# Minibinder variants against a Bacillota pyruvate kinase

The target is pyruvate kinase from Bacillota, possibly a single domain of it.

Target sequence: MEKGIIDRFEGNIAVIEINGITREFPKASLPKGSKAGDCVEIEAGEIRLDTEETTKRKKEIKDLMDELFE

Starting binder sequence: SEARRIIEPFLERYQHLALPALRELRDVKRRLGPSAEGRRRRLRIARRFADTMLREYPDDPEVLRGSVLFAGQFSRRLGRHIARIAAELAAAQQ

Folding the sequences together gives this model.
Amino acid sequence: MEKGIIDRFEGNIAVIEINGITREFPKASLPKGSKAGDCVEIEAGEIRLDTEETTKRKKEIKDLMDELFE
Amino acid sequence: SEARRIIEPFLERYQHLALPALRELRDVKRRLGPSAEGRRRRLRIARRFADTMLREYPDDPEVLRGSVLFAGQFSRRLGRHIARIAAELAAAQQ
Repeated sequence: MEKGIIDRFEGNIAVIEINGITREFPKASLPKGSKAGDCVEIEAGEIRLDTEETTKRKKEIKDLMDELFE
Repeated sequence: SEARRIIEPFLERYQHLALPALRELRDVKRRLGPSAEGRRRRLRIARRFADTMLREYPDDPEVLRGSVLFAGQFSRRLGRHIARIAAELAAAQQ
């Protein structure tokens, strides 16, 4: 099982960063609603959204914003 | 805080690029505080982040607006610089 982050979409290709290395996957292999910035888990060729990790990272952003601004 | 209401969702959507930049900014702030060197380094980091966002997502209006507002938090001159680039990108899409 690998963990990645969707970097961007280029046509029918999703570019996903896994352990600092970008890899290309068919866009059709991603769940509907996938967007740049979403965390994903990749297991046995299946890609699914990791909403818990995504939410965790969004909270870190809020905490960093609090420290850096206001 | 009105700008923050726009900036925060933008950073959250693009957290894969935003988090490293925000962590770097925090580290510089903690180590160098309000010093001139600290300010110069934070400006450099903010500029690099904004440039990266505009390069990676030149067609995304949220990115154009968010990058300008984010840069502006660090200096008016940086905000104006990023705004010029964003305006050129927006015009090129017509």

Every structure and every change in binding described here is a computer prediction, not a measurement.

## Binder helix 2 and the target's Arg57 and Glu60

The first candidate, Q15S, ranks higher than the starting binder. On binder helix 2, Gln15 hydrogen-bonds to the target's Arg57 and to the backbone of its Gly37. Serine gives up Gly37 but still bonds to Arg57 and rests against it, while binder Leu11 gains contact with target Ile61. A shorter side chain may let the neighboring surfaces settle together, although a few contacts elsewhere are lost. Q15S becomes part of the parent sequence, the best design so far and the basis for the next comparison.

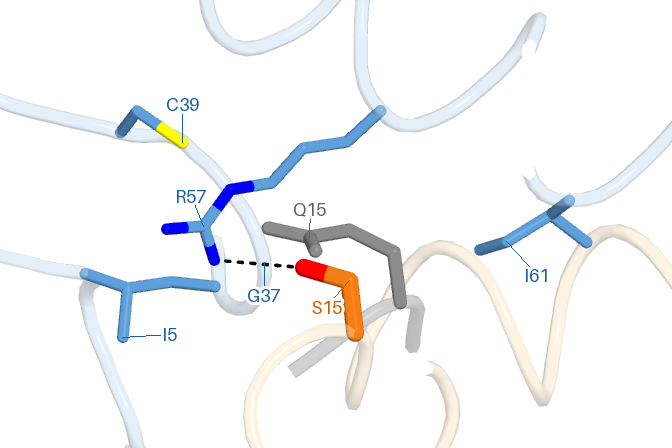
Q15S near target Gly37, Arg57 and Ile61, with the old side chain in gray, the new one in orange and target residues in blue. Each close-up shows one of several predicted models, with close polar atoms joined by dashes; the text goes by what most predictions agree on, which may be fewer bonds.

R23H scores about level with the parent sequence. Binder Arg23 forms a salt bridge with target Glu60, whereas histidine hydrogen-bonds to that glutamate and touches target Leu64. The exchange appears to be an even one, and Arg23 stays.

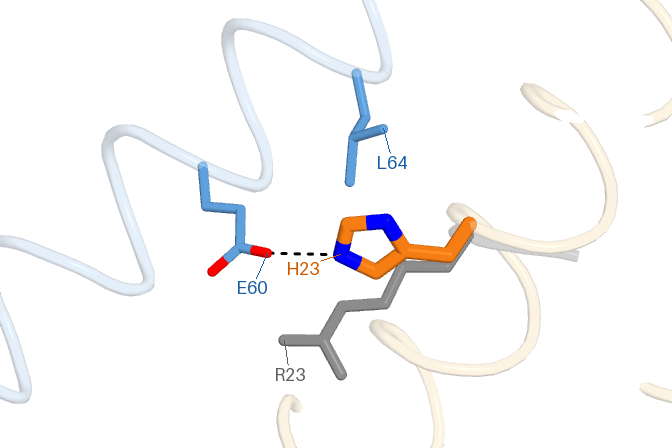
R23H beside target Glu60 and Leu64.

Together, S15T, L19R and R23Q come out far behind in the prediction. Binder Leu19 lies against the target's Arg57, Glu60 and Ile61. Arginine trades that packing for a salt bridge to Glu60 and brings its positive charge close to Arg57. Meanwhile, binder Thr15 lacks serine's hydrogen bond to Arg57, and Gln23 touches target Leu64 instead of pairing with Glu60. Repulsion and lost packing are plausible causes, but no one mutation can be singled out, and none is kept.

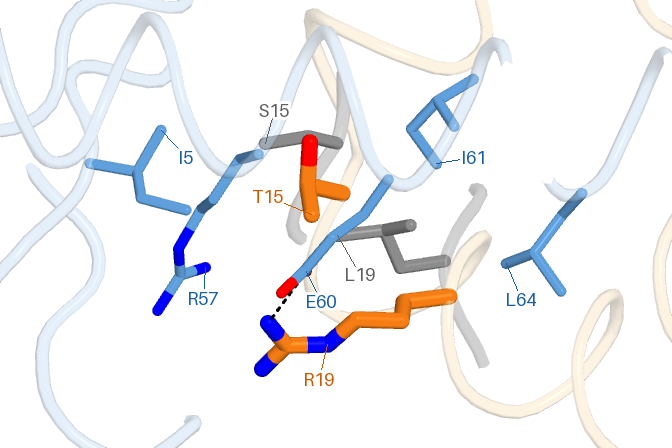
L19R and S15T among target Arg57, Glu60 and Ile61.

## Around the target's Asp7 and Glu17

The candidate with L25I, R31A and E56R scores above the parent sequence. On binder helix 2, Ile25 touches target Leu68 just as leucine does, and position 31 has no lasting target contact in either form. The clearest difference is on helix 3, where Glu56 has no stable partner but Arg56 forms salt bridges with the target's Asp7 and Glu17. Placing a positive charge opposite these acidic strand residues is the likeliest explanation, though E56R is not tested alone. All three mutations carry forward.

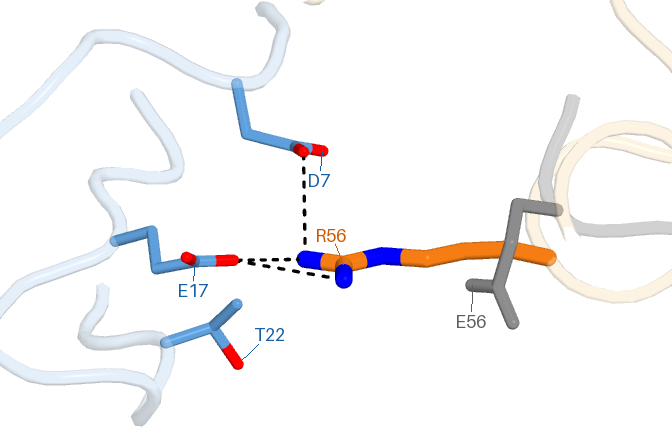
E56R with target Asp7, Glu17 and Thr22.

## Binder helices 1 and 4 and the target's C-terminal end

Combining R4L, R13K and K29R leaves the ranking essentially unchanged. On binder helix 1, Leu4 loses arginine's salt bridge to target Asp66 and its hydrogen bond to the Lys62 backbone, but keeps target Met65 and reaches Phe69. Binder Lys13 still touches target Ala36, and binder position 29 moves its hydrogen bond from the backbone of target Glu67 to that of Leu68. New hydrophobic contact may offset the polar losses. The parent sequence is retained.

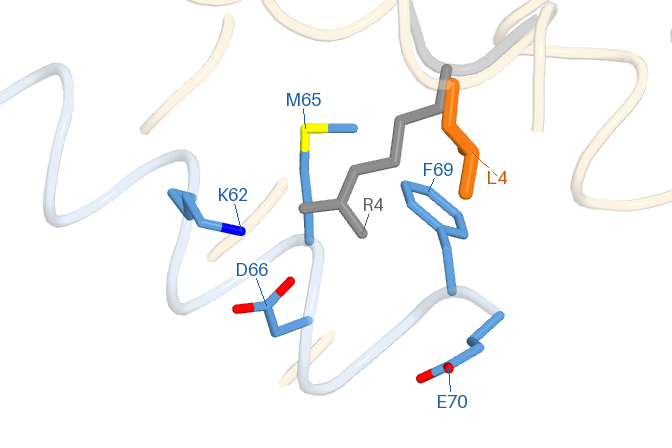
R4L near target Lys62, Met65, Asp66 and Phe69.

With F70P, the design ranks far lower. Phe70, on binder helix 4, only grazes target Phe69, so losing that contact hardly accounts for the drop. Proline has no backbone NH to donate and tends to bend helices, which suggests damage to the helix that also presents the binder's Gln73 and Phe74. Phenylalanine stays.

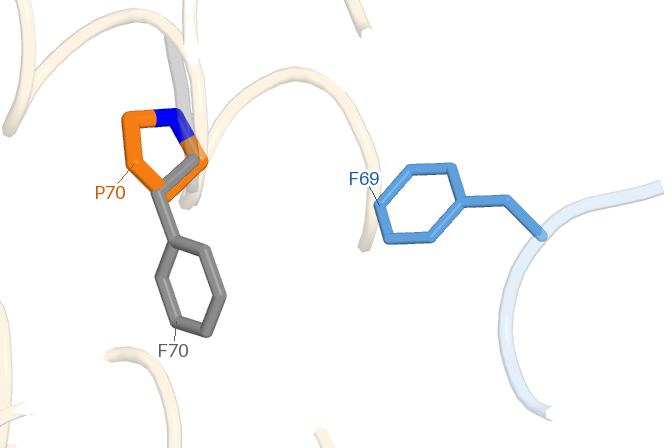
F70P opposite target Phe69.

E62L comes out ahead in the prediction. Neither glutamate nor leucine at this helix 4 position makes a persistent contact with the target. Elsewhere, binder Arg13 gains a hydrogen bond to the backbone of target Asp7, and binder Arg26 reaches target Leu68, while the binder's Arg4 and Leu22 lose some contacts. Leucine may stabilize the binder's own fold, but the contacts do not settle the reason. E62L joins the parent sequence.

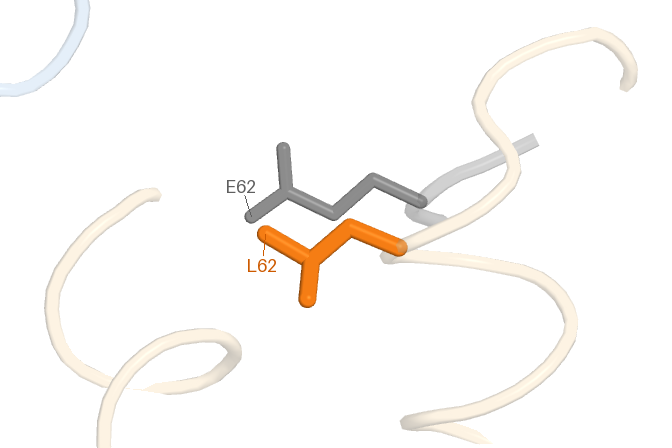
E62L on the binder, with no target residue near enough to be drawn.

## Where the target's helix meets its strands

L19Y scores far below the parent sequence and is dropped. Tyrosine keeps the target's Glu60 and Ile61 but touches Leu64 in place of Arg57. In addition, binder Arg13 loses the target's Asp7 and Ala36, and binder His16 no longer rests on target Glu17. The ring is probably too bulky for this spot and displaces its neighbors.

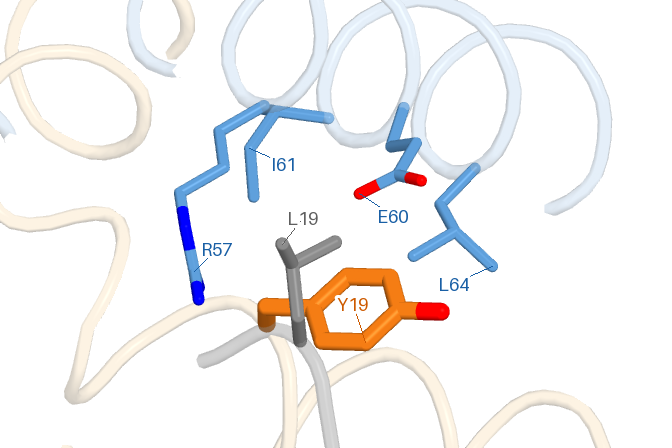
L19Y against target Arg57, Glu60, Ile61 and Leu64.

The H16D candidate falls far behind in the prediction. Binder His16 sits against the target's Ile5 and Glu17 and hydrogen-bonds to its Asp7. Aspartate replaces all of that with a salt bridge to target Arg57, and binder Arg56 loses its bridge to Asp7. A carboxylate probably fits poorly beside two target acids, even when it finds a positive partner. His16 remains.

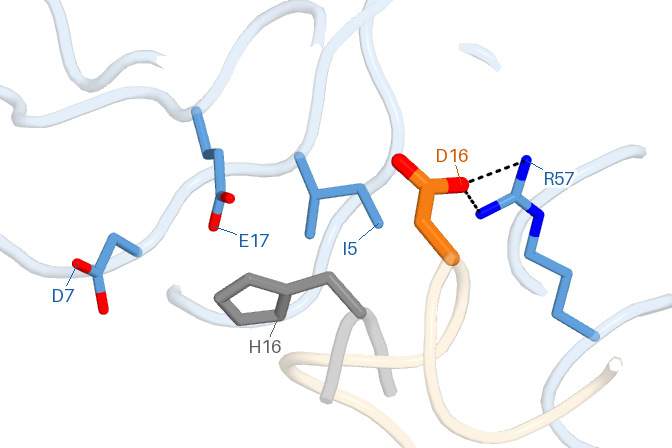
H16D among target Ile5, Asp7, Glu17 and Arg57.

E8W, R13Y and H16T, made together, rank much lower. Binder Trp8 adds target Lys62 to the existing contact with Met65. However, the binder's Tyr13 keeps only target Ala36 and its Thr16 only target Glu17, so neither position hydrogen-bonds to Asp7 any longer. Those losses may outweigh the added packing, and the set is discarded.

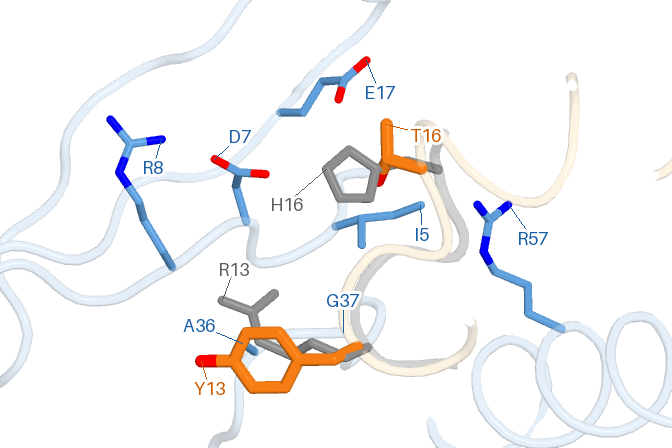
R13Y and H16T near target Ile5, Asp7, Glu17 and Ala36.

## Binder helix 1 and its neighbors

A candidate carrying R4G, R13Q and R30K scores below the parent sequence and is not kept. Binder Gly4 loses the salt bridge to target Asp66 and scarcely reaches Met65. Binder Gln13 lacks the bond to the target's Asp7 backbone, and Lys30 does not maintain arginine's bridge to target Glu67. The binder's His16 and Arg56 also let go of Asp7. The cost could be spread over several of these polar links.

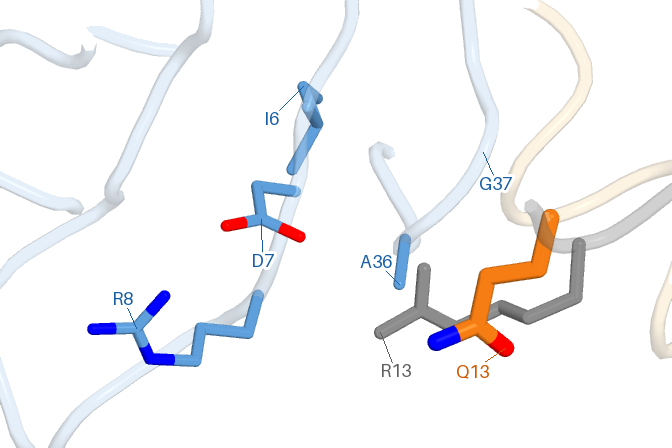
R13Q beside target Asp7, Ala36 and Gly37.

L11K puts the design far lower in the ranking. Binder Leu11 lies against the target's Ile61 and Met65. Lysine reaches both too, but brings a charge to a hydrophobic surface, where shedding its water is probably costly. Along the same binder helix, Arg4 and Ile7 lose Met65, and Arg4 also loses its bridge to target Asp66. Leucine is retained.

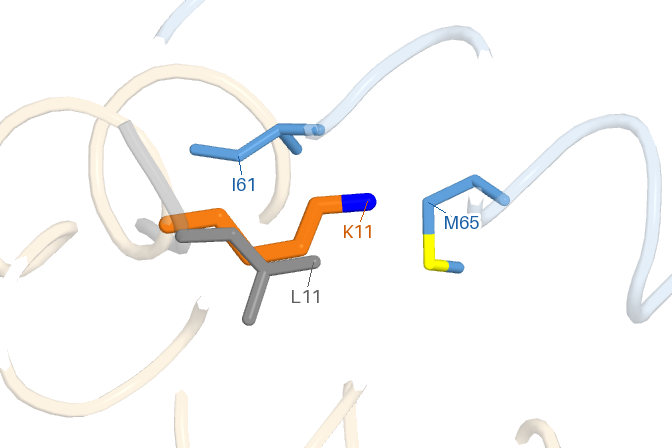
L11K against target Ile61 and Met65.

The combination of E8I, H16N and Q73W comes out behind. Binder Ile8 keeps target Met65, and binder Trp73 spans the target's Met65 and Phe69, where glutamine touches only Phe69. Binder Asn16 holds on to target Ile5 but leaves Glu17 and hydrogen-bonds to Arg57 instead of Asp7. Binder Arg56 loses Asp7 as well. The strand contacts are again a reasonable suspect, and none of these mutations carries forward.

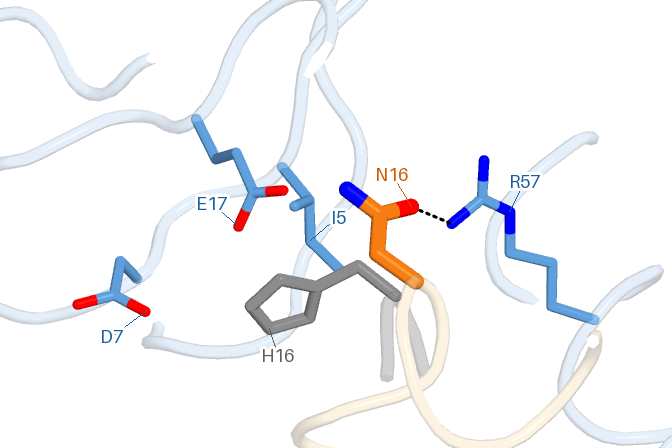
H16N with target Ile5, Asp7, Glu17 and Arg57.

Applied to the parent sequence that now includes E62L, the set R4L, R13K and K29R ranks lower. Binder Leu4 again trades target Asp66 for Phe69, while binder Arg29 bonds to the backbones of target Glu67 and Leu68. This time there is more to lose: binder Arg13's bond to the target Asp7 backbone and binder Arg26's contact with Leu68 both arrive with E62L, and both disappear here. That may be why a previously neutral set now has a cost. It is not adopted.

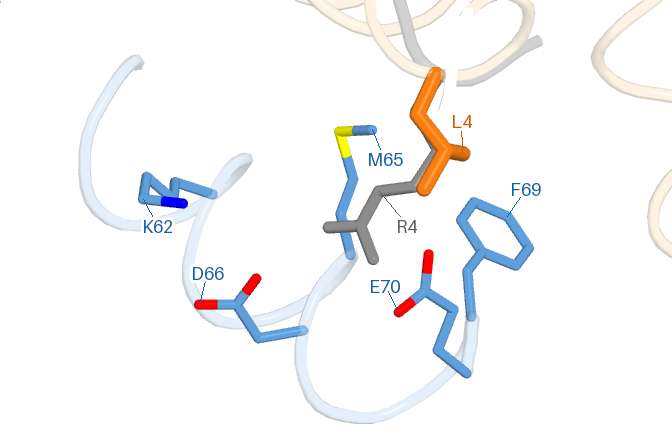
R4L alongside target Met65, Asp66 and Phe69.

On its own, R13Q scores below the parent sequence. Glutamine preserves both the bond to the target's Asp7 backbone and the contact with Ala36, and adds Gly37, so its own contacts do not explain the result. The effect may be indirect, since binder His16 switches its hydrogen bond from target Asp7 to Glu17 and binder Arg56 loses its Asp7 bridge. The same shifts occur in the earlier candidate containing R13Q. Arg13 stays.

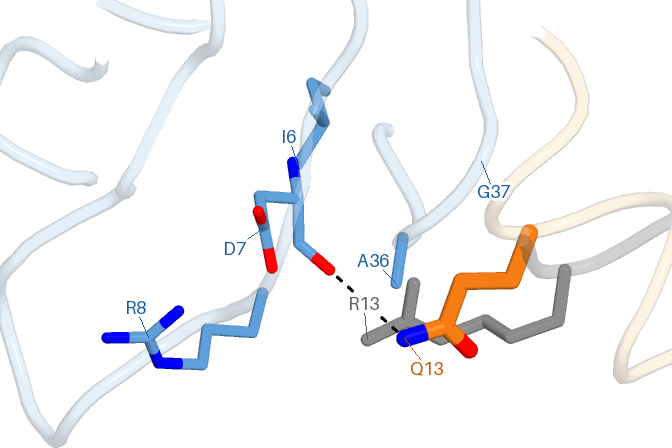
R13Q near target Ile6, Asp7, Arg8, Ala36 and Gly37.

R4W, H16K and L19I together land far behind in the prediction. Binder Trp4 keeps target Met65 but cannot form the Asp66 salt bridge. Binder Lys16 pairs with target Glu17 and loses the bond to Asp7, as does binder Arg13. Ile19 touches the same target residues as leucine, though its branching near the backbone could alter the fit. The contributions cannot be separated, and all three are dropped.

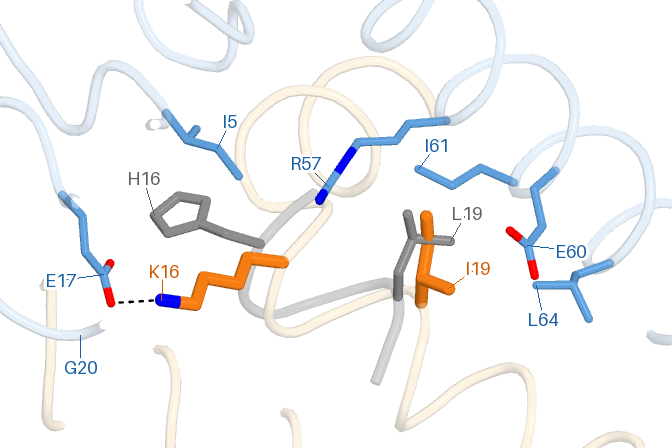
H16K and L19I among target Ile5, Glu17, Arg57, Glu60 and Ile61.

## Around the target's Phe69

F74W makes no appreciable difference to the ranking. On binder helix 4, either aromatic ring rests against target Phe69, and the larger one finds no additional partner. Phe74 is kept.

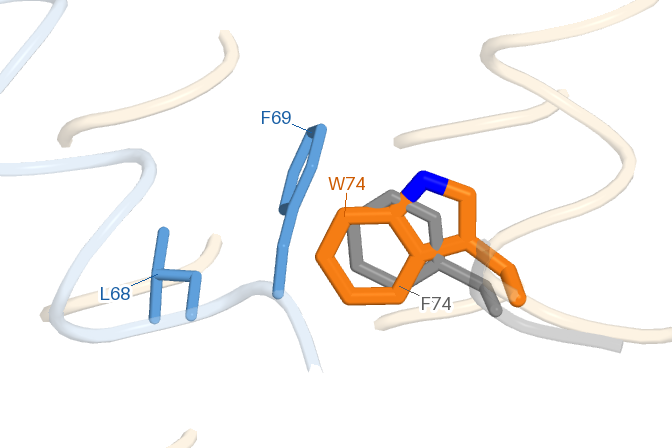
F74W next to target Leu68 and Phe69.

## The interface as a whole

The best design carries Q15S, L25I, R31A, E56R and E62L. It ranks far higher than the starting binder, and its interface is predicted with confidence.

Its sequence: SEARRIIEPFLERYSHLALPALREIRDVKRALGPSAEGRRRRLRIARRFADTMLRRYPDDPLVLRGSVLFAGQFSRRLGRHIARIAAELAAAQQ

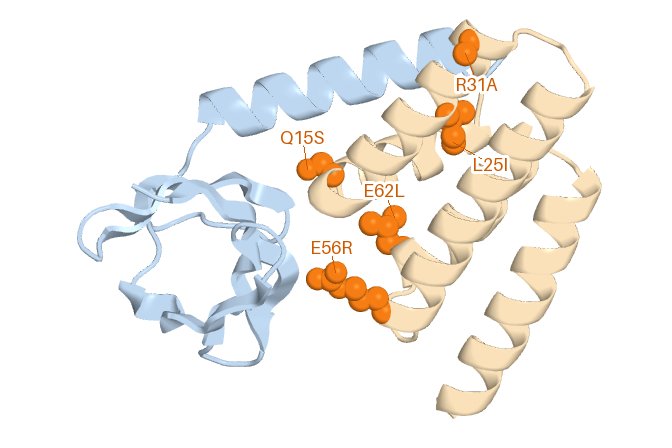
The whole complex, with the target in pale blue, the binder in pale orange and side chains that differ from the start as orange spheres.

The predictions favor a binder that covers the target's Ile61, Leu64, Met65, Leu68 and Phe69 with mostly hydrophobic side chains. The binder's Ile7, Leu11, Leu19, Leu22 and Ile25 supply aliphatic surface, while its Phe70, Gln73 and an aromatic residue at 74 meet Phe69. Along the edge, binder arginines at 4, 23 and 30 pair with the target's Asp66, Glu60 and Glu67, though histidine does about as well at 23.

At the target's strands, the favored arrangement centers on Asp7, held by the binder's Arg13, His16, Arg56 and Tyr57. Every candidate that replaces His16 ranks lower, although only aspartate is tested alone. Nearby, serine is preferred to glutamine at binder position 15, facing target Arg57. Away from the interface, leucine is preferred to glutamate at binder position 62.

The predictions argue against a charged residue such as lysine at binder position 11, an acid at 16, a large ring at 19 and proline at 70 within helix 4. Arginine at 19 is also suspect. In these models, a new salt bridge or a larger side chain does not help when it comes at the expense of the hydrophobic fit or the bonds around the target's Asp7.